# Side-chain choices in a minibinder against a response regulator

The target was a Chloroflexota response regulator, a protein with a CheY-like receiver domain and a helix-turn-helix DNA-binding domain. The sequence used appears to cover the receiver domain.

Target sequence: MKMIRVLIADDHALVRESVRAILANEGDIEIVATAGNGQEAIDLTASHHPDVVVMDISMPKMDGIHATEIIHSKQESTGIVILSMHVNAALIQQALRMGARGYVLKRQVTDELPKAIRAAYLGDVFLSSAIPASYLPR

Starting binder, 66 residues: NNERLTKREALYEFIQYLKREFQAEEGPFTEEEEREYQKAIKAGEDGNPNYMDYFRRFLRAISKPR

Predicted starting complex, target first:
């Protein structure tokens, strides 16, 4: 059985371990690496070739958006799902422009992150249900 | 060593993190949100085997439109 291979990137250990706990009961998802910053995410993506990267971009860190652009430019098949506290139109639009296939709010992580990972794996885009449609690019 | 928290410890700390970040952006919890938060905190502290269910209920409470 093929597993969706996931890398988790966040500079907070508690978030990385919480996402691991949330995904632990998903039978089709395997966490293959964790990264503590954007550069590690780039390096580990290049070496582990995950199917999906969960990229946490909590304020004030913007290196997740930059890492998203670099990973996307080098490995277009890798799905990138942004995980964030923020419902911010500029951030969401920028993430999508940089190649992200998902934007999930941390407060909806249990219900939405597995769905977003599966969607990104299939080449689809997933946006958290709390994101107003008016925030999407035309 | 913060790198290897147990699943329960990670989720217990995560809900405290979510409370801080949510209140910074959305203001104080409603009575319902605070009740669900306190239940999730207690479940984590007590080692309740159903702590994941309490965690999910808390997240659903703070995900509702205000």
């Amino acid at each position: 059985m093929k597993m969706i291979r996931v890398l988790i990137a966040d500079d907070h250990a508690l978030v990385r371990e919480s996402v691991r706990a949330i995904l632990a009961n998903e039978g089709d998802i395997e966490i293959v690496a964790t990264a503590g910053n954007g550069q590690e995410a780039i390096d580990l993506t290049a070496s582990h070739h995950p199917d999906v990267v969960v990229m946490d971009i909590s304020m004030p860190k913007m290196d997740g958006i930059h890492a998203t652009e670099i990973i996307h430019s080098k490995q277009e098949s890798t799905g990138i799902v942004i995980l964030s506290m923020h419902v911010n139109a500029a951030l969401i639009q920028q993430a999508l422009r940089m190649g992200a296939r998902g934007y999930v709010l941390k407060r909806q992580v249990t219900d939405e992150l597995p769905k977003a990972i599966r969607a990104a794996y299939l080449g689809d885009v997933f946006l958290s249900s709390a994101i107003p449609a008016s925030y999407l690019p035309r | 060593n913060n790198e290897r928290l147990t699943k329960r410890e990670a989720l217990y700390e995560f809900i405290q993190y979510l409370k801080r970040e949510f209140q910074a952006e959305e203001g104080p919890f409603t009575e319902e949100e605070e009740r669900e938060y306190q239940k999730a905190i207690k479940a984590g502290e007590d080692g309740n085997p159903n702590y994941m269910d309490y965690f999910r209920r808390f997240l659903r409470a703070i995900s509702k439109p205000r």

The site on the target comprised a mostly helical stretch from H12 to I22, a loop bearing M85 and H86, and a segment from K106 to D111. The binder faced it with helices 1 and 3. All structures and binding effects here were predicted by computation, and none was measured.

Each mutant was made from, and compared with, the best design so far, called the baseline. Residues belong to the binder unless identified as the target's.

## 1. L18P

L18, in helix 1, rested against target M85 and K106. In the prediction, L18P appeared to compromise binding. No reliable complex emerged, plausibly because proline lacks the backbone amide hydrogen that a helix needs. The baseline stood.

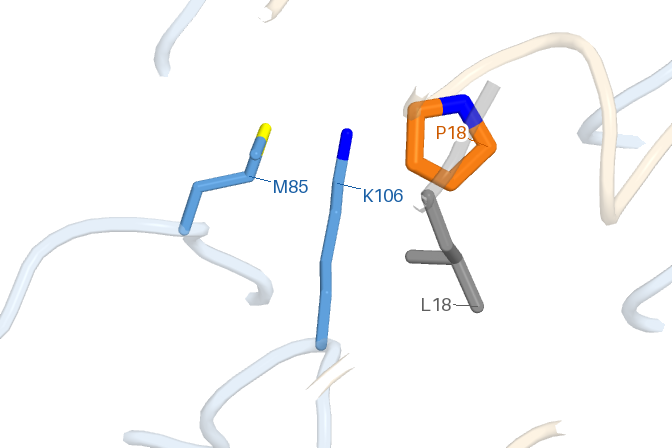
L18P beside target M85 and K106, with the old side chain gray, the new one orange and target residues blue. Only one of the repeated predictions is pictured each time, with dashes for its possible hydrogen bonds; some don't hold up in repeat predictions, and the text doesn't count them.

## 2. F14R and E25D

In helix 1, F14 touched target L14, S18 and V109, while E25 hydrogen-bonded to target H86. With F14R and E25D, the binder was predicted to hold the target less firmly. Its placement became uncertain. Burying a charge in a largely nonpolar patch may have been costly, although the two substitutions were not separated.

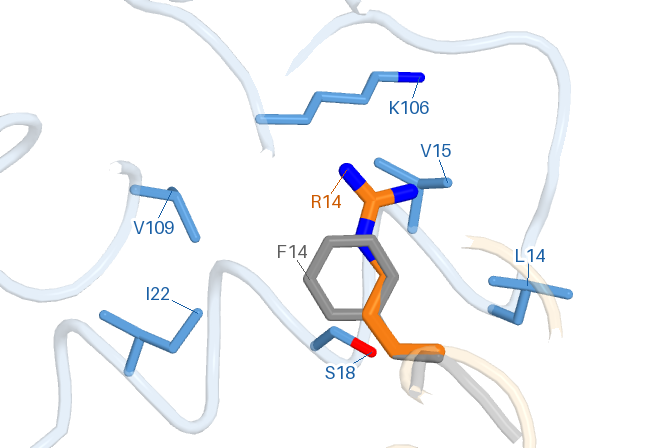
F14R, overlaid on the earlier pose, near target L14, V15, S18 and V109.

## 3. L18E and S63Y

L18 contacted target M85 and K106, and S63, in helix 3, hydrogen-bonded to the backbone of target R107. Together, L18E and S63Y weakened predicted binding. The model settled on no dependable arrangement. Either the loss of leucine's nonpolar surface or the bulk of tyrosine could have been responsible.

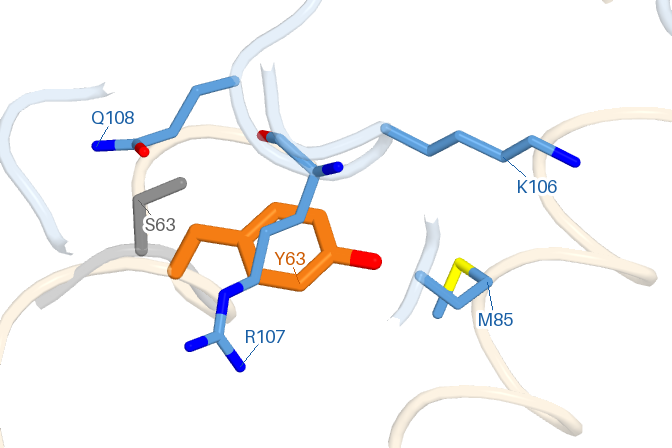
S63Y, overlaid on the earlier pose, with target M85, K106, R107 and Q108.

## 4. K7L and F14S

K7, early in helix 1, lay against target A21, and F14 against target L14, S18 and V109. According to the prediction, K7L with F14S made the binder worse at holding the target. The binder could not be placed reliably. Both pairs that removed F14 had now fared poorly, suggesting, without proving, that its ring mattered.

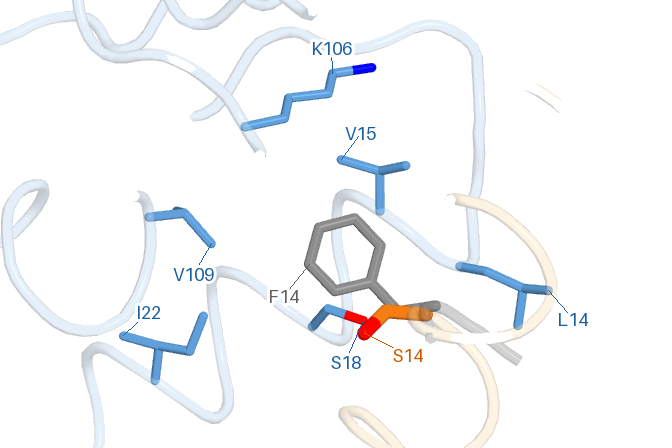
F14S near target L14, V15, S18 and V109.

## 5. E25L

E25, late in helix 1, formed a hydrogen bond with target H86. With E25L introduced, the computed affinity rose. Leucine packed against both M85 and H86 of the target, and binder R4 gained contact with target E17. Covering the methionine with a nonpolar side chain was probably worth more than the hydrogen bond. This mutant became the baseline.

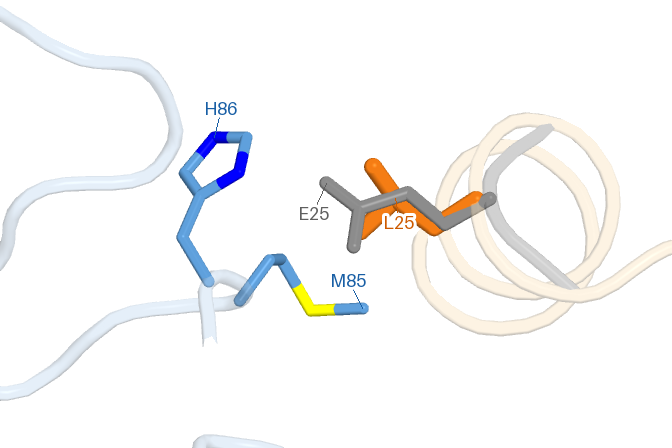
E25L beside target M85 and H86.

## 6. S63Y

S63 hydrogen-bonded to the backbone of target R107 and touched target Q108. With S63Y applied alone, predicted binding was greatly reduced. No trustworthy complex remained. Serine can bring a hydroxyl close to a backbone, where tyrosine's ring probably had no room.

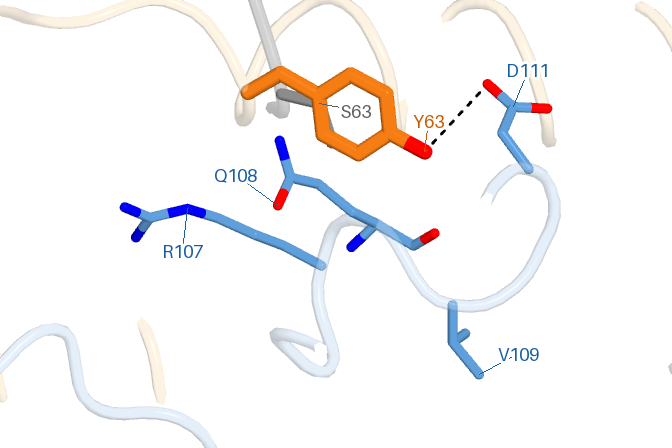
S63Y near target R107, Q108, V109 and D111.

## 7. M52Y and I62L

In helix 3, M52 had no consistent contact with the target, while I62 leaned on target R107. In the model, M52Y with I62L appeared to boost binding. Y52 reached target I22, and L62 kept the contact with target R107. Added nonpolar coverage or a better-fitting leucine could explain the gain. Both substitutions were carried forward.

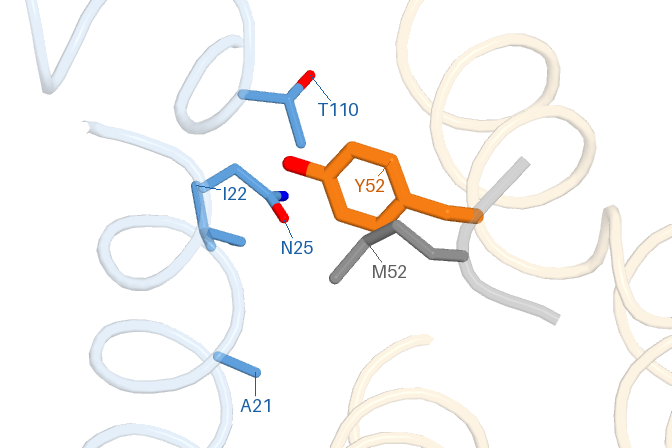
M52Y near target A21, I22, N25 and T110.

## 8. R4W

R4, in the loop before helix 1, touched target E17 and R20, forming a salt bridge with the first despite the like charge of the second. With R4W, the modelled binder held the target less firmly. Tryptophan found no lasting contact, so the lost charge pairing probably mattered. A new salt bridge from R56 to target D111 did not compensate.

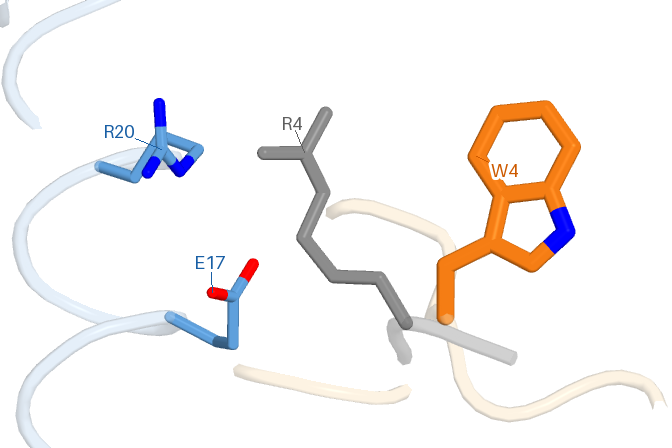
R4W beside target E17 and R20.

## 9. Y17W

Y17, in helix 1, lay on target L14 and V15 and hydrogen-bonded to target K106. Y17W weakened computed binding. Tryptophan touched target H12, L14, V15, M85 and K106, but the hydrogen bond disappeared. F14 also lost target L14, and L18 lost target K106. The larger ring seemingly gained its reach at the expense of a polar bond and its neighbors' fit.

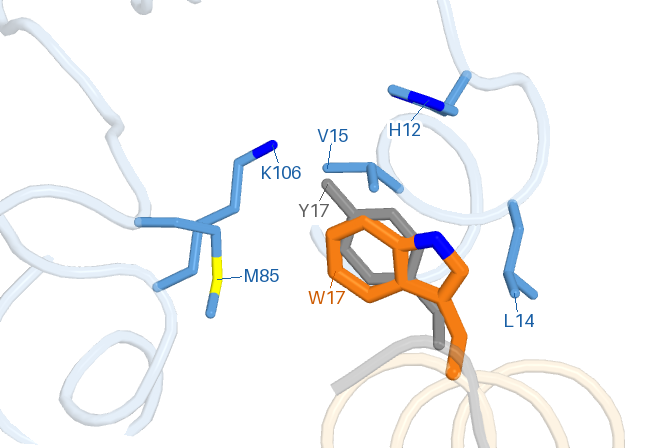
Y17W among target H12, L14, V15, M85 and K106.

## 10. L25E

L25 covered target M85 and H86. According to the prediction, L25E made the binder worse at holding the target. Glutamate touched and hydrogen-bonded to target H86 but gave up target M85, and F22 lost contact with target R107. This reversal supported a nonpolar preference at position 25.

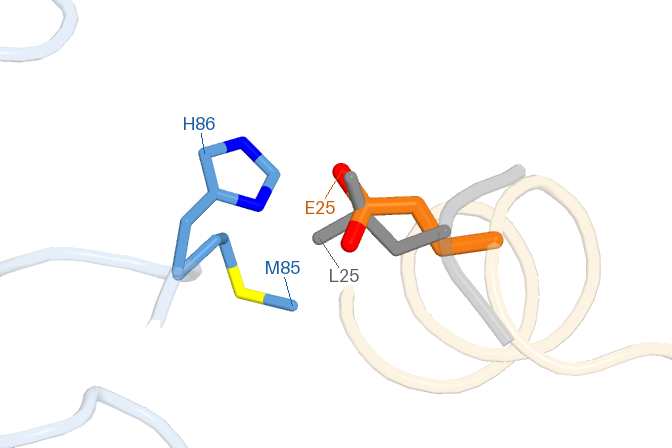
L25E beside target M85 and H86.

## 11. R56Y

R56, in helix 3, rested on target T110. With R56Y introduced, the predicted affinity fell sharply. The complex could not be modelled with confidence. A rigid ring may have fitted poorly where a flexible, positive side chain had lain near target D111.

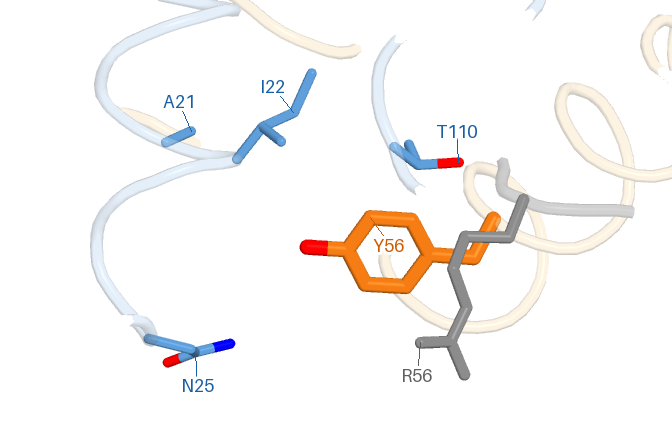
R56Y near target A21, I22, N25 and T110.

## 12. K7P and Y52M

K7 contacted target A21, and Y52 contacted target I22. With K7P and Y52M applied, predicted binding was roughly maintained. P7 only grazed target A21, as M52 did target A21 and I22. Proline may have been tolerated because it sat near the start of its helix. The result also hinted that Y52 was dispensable, though K7P could have masked a loss. The baseline was kept.

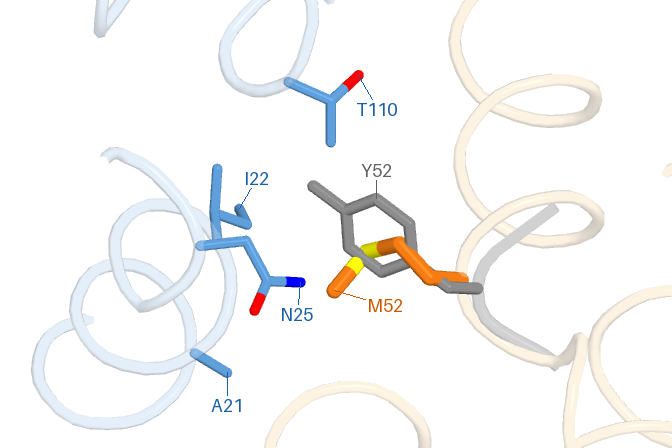
Y52M near target A21, I22, N25 and T110.

## 13. L25Y

L25 sat against target M85 and H86. In the prediction, L25Y appeared to compromise binding severely. Tyrosine retained only target H86, and Y52 lost target I22. Like glutamate, tyrosine missed the methionine, suggesting that leucine's shape mattered along with its nonpolar character.

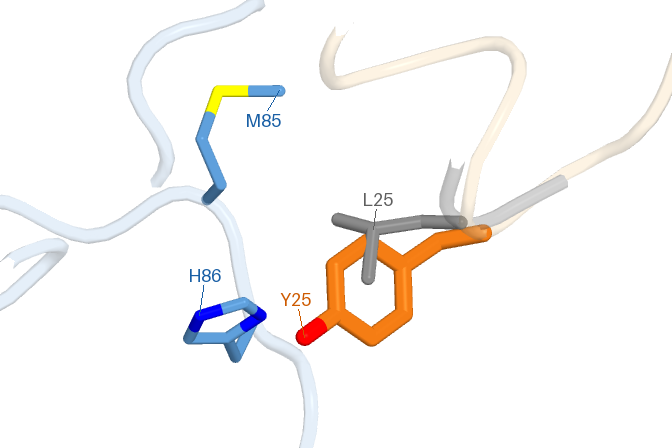
L25Y beside target M85 and H86.

## 14. R56T

R56 lay against target T110. With R56T, the binder was expected to hold the target less firmly. Threonine scarcely reached target T110 and D111. Since both a short side chain and an aromatic one fell behind, arginine probably offered a useful combination of length, flexibility and charge.

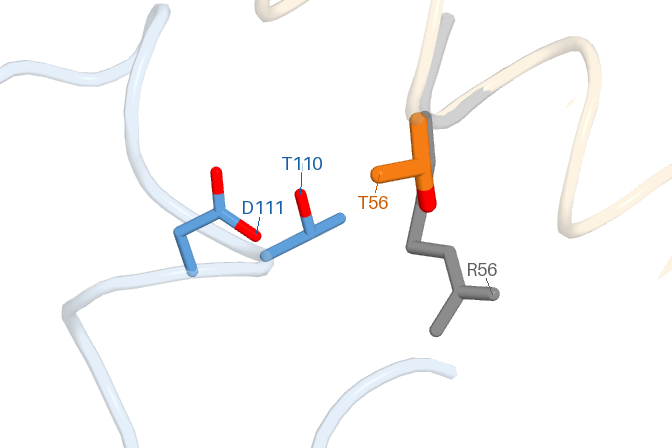
R56T beside target T110 and D111.

## 15. A10S and F22T

In helix 1, A10 touched target E17 and made a backbone hydrogen bond to target S18, while F22 lay on target R107. A10S with F22T weakened modelled binding. S10 preserved alanine's contacts, but T22 merely brushed target M85. L59 also lost target R107, and F14 lost target L14 and V15.

E26 gained a salt bridge to target R107 and Y52 reached target N25, without offsetting the decline. Removal of the F22 ring seemed the likelier cause, but was not tested alone.

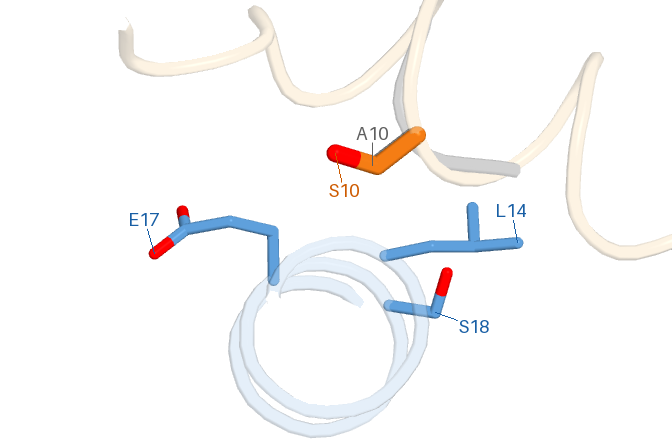
A10S near target L14, E17 and S18.

## 16. L11F

L11, in helix 1, touched target S18 and A21. According to the prediction, L11F made the binder better at holding the target. Phenylalanine kept both contacts and extended to target I22, probably filling this largely nonpolar surface more completely. F11 joined the baseline.

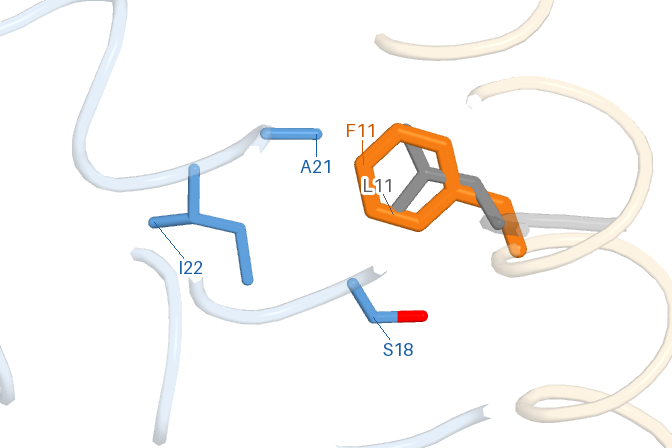
L11F beside target S18, A21 and I22.

## 17. R56Y

In the baseline carrying F11, R56 still contacted target T110. With R56Y introduced here, the computed affinity again fell steeply. Once more there was no reliable complex, suggesting that the difficulty with tyrosine did not depend on the residue at position 11.

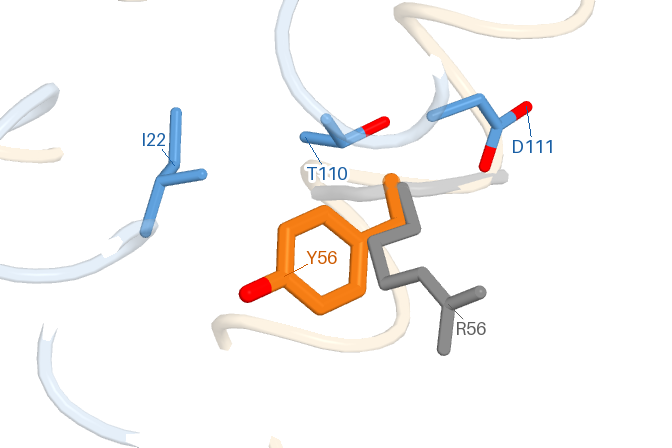
R56Y near target I22, T110 and D111.

## 18. L18M and Y51F

L18 touched target M85 and K106, whereas Y51, in helix 3, made no persistent target contact. With L18M and Y51F applied, predicted binding was enhanced. M18 kept leucine's partners and added target R107, while F51 stayed out of contact. Elsewhere, A10 gained packing against target S18 and L59 lost target T110. Methionine's flexible reach was a plausible reason, but an indirect effect of F51 could not be excluded. Both substitutions were carried forward.

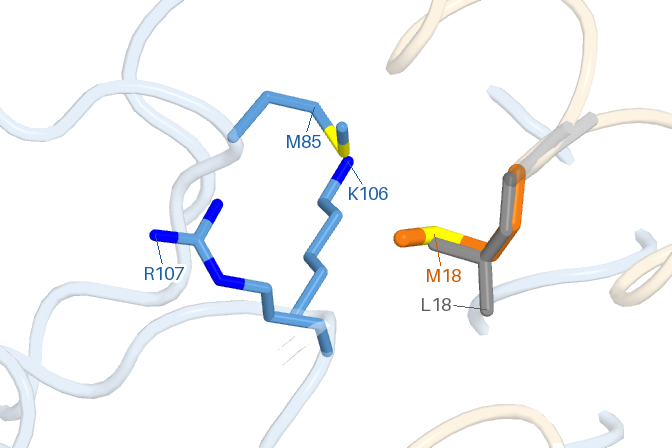
L18M beside target M85, K106 and R107.

## 19. F11L and E13L

In helix 1, F11 covered target S18, A21 and I22, and E13 touched target L14. In the model, F11L with E13L appeared to be about neutral. L11 fell short of target I22, Y52 shifted from target T110 to I22, and L13 still touched target L14. That shift, or the more nonpolar L13, may have offset the missing ring. The baseline was unchanged.

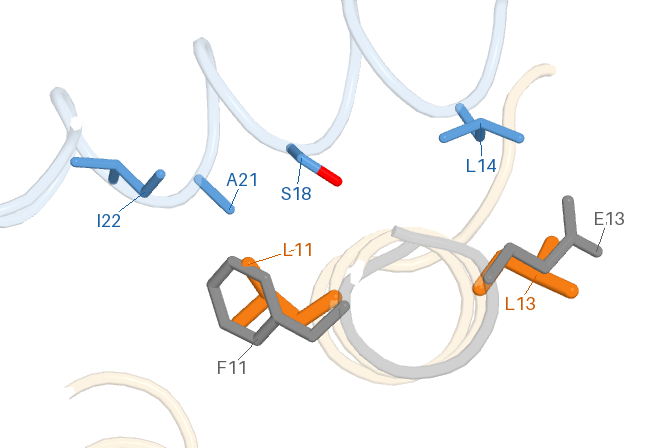
F11L and E13L near target L14, S18, A21 and I22.

## The final design and what the predictions favored

The best design overall was mutant 18, carrying L11F, L18M, E25L, Y51F, M52Y and I62L. It was predicted to bind far better than the start, and its interface was modelled with confidence.

Final sequence: NNERLTKREAFYEFIQYMKREFQALEGPFTEEEEREYQKAIKAGEDGNPNFYDYFRRFLRALSKPR

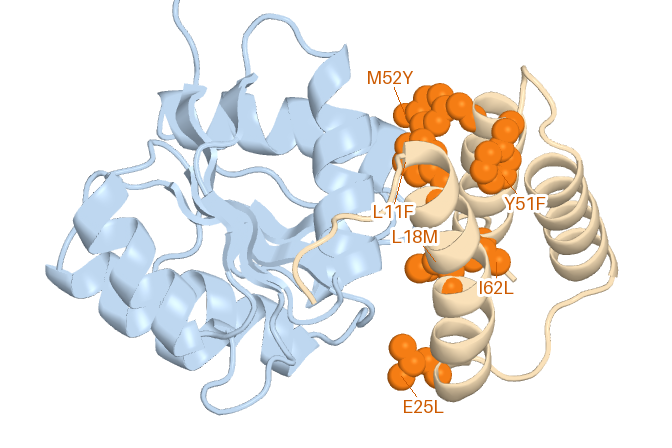
The final complex, with the target pale blue, the binder pale orange and side chains that differ from the start as orange spheres.

The predictions favored a largely nonpolar face on helix 1, with each side chain sized to its patch. The clearest cases were phenylalanine at 11 reaching target I22, tyrosine at 17 hydrogen-bonding to target K106, and leucine at 25 covering target M85 and H86. Paired substitutions gave less direct support for F14 against target L14 and V15, M18 against target M85, K106 and R107, and F22 against target R107.

Around that face, the predictions favored arginine at 4 for target E17, arginine at 56 along target T110, and a small serine at 63 for the backbone of target R107. Y52 and L62, which finally touched target T110 and R107 respectively, helped as a pair. R60 formed a salt bridge with target D111 but was never varied.

The predictions argued against tryptophan at 4 or 17, proline at 18, glutamate at 25 and threonine at 56, and most strongly against tyrosine at 25, 56 or 63. Larger side chains appeared to help where they extended nonpolar contact while preserving the hydrogen bonds and packing around them.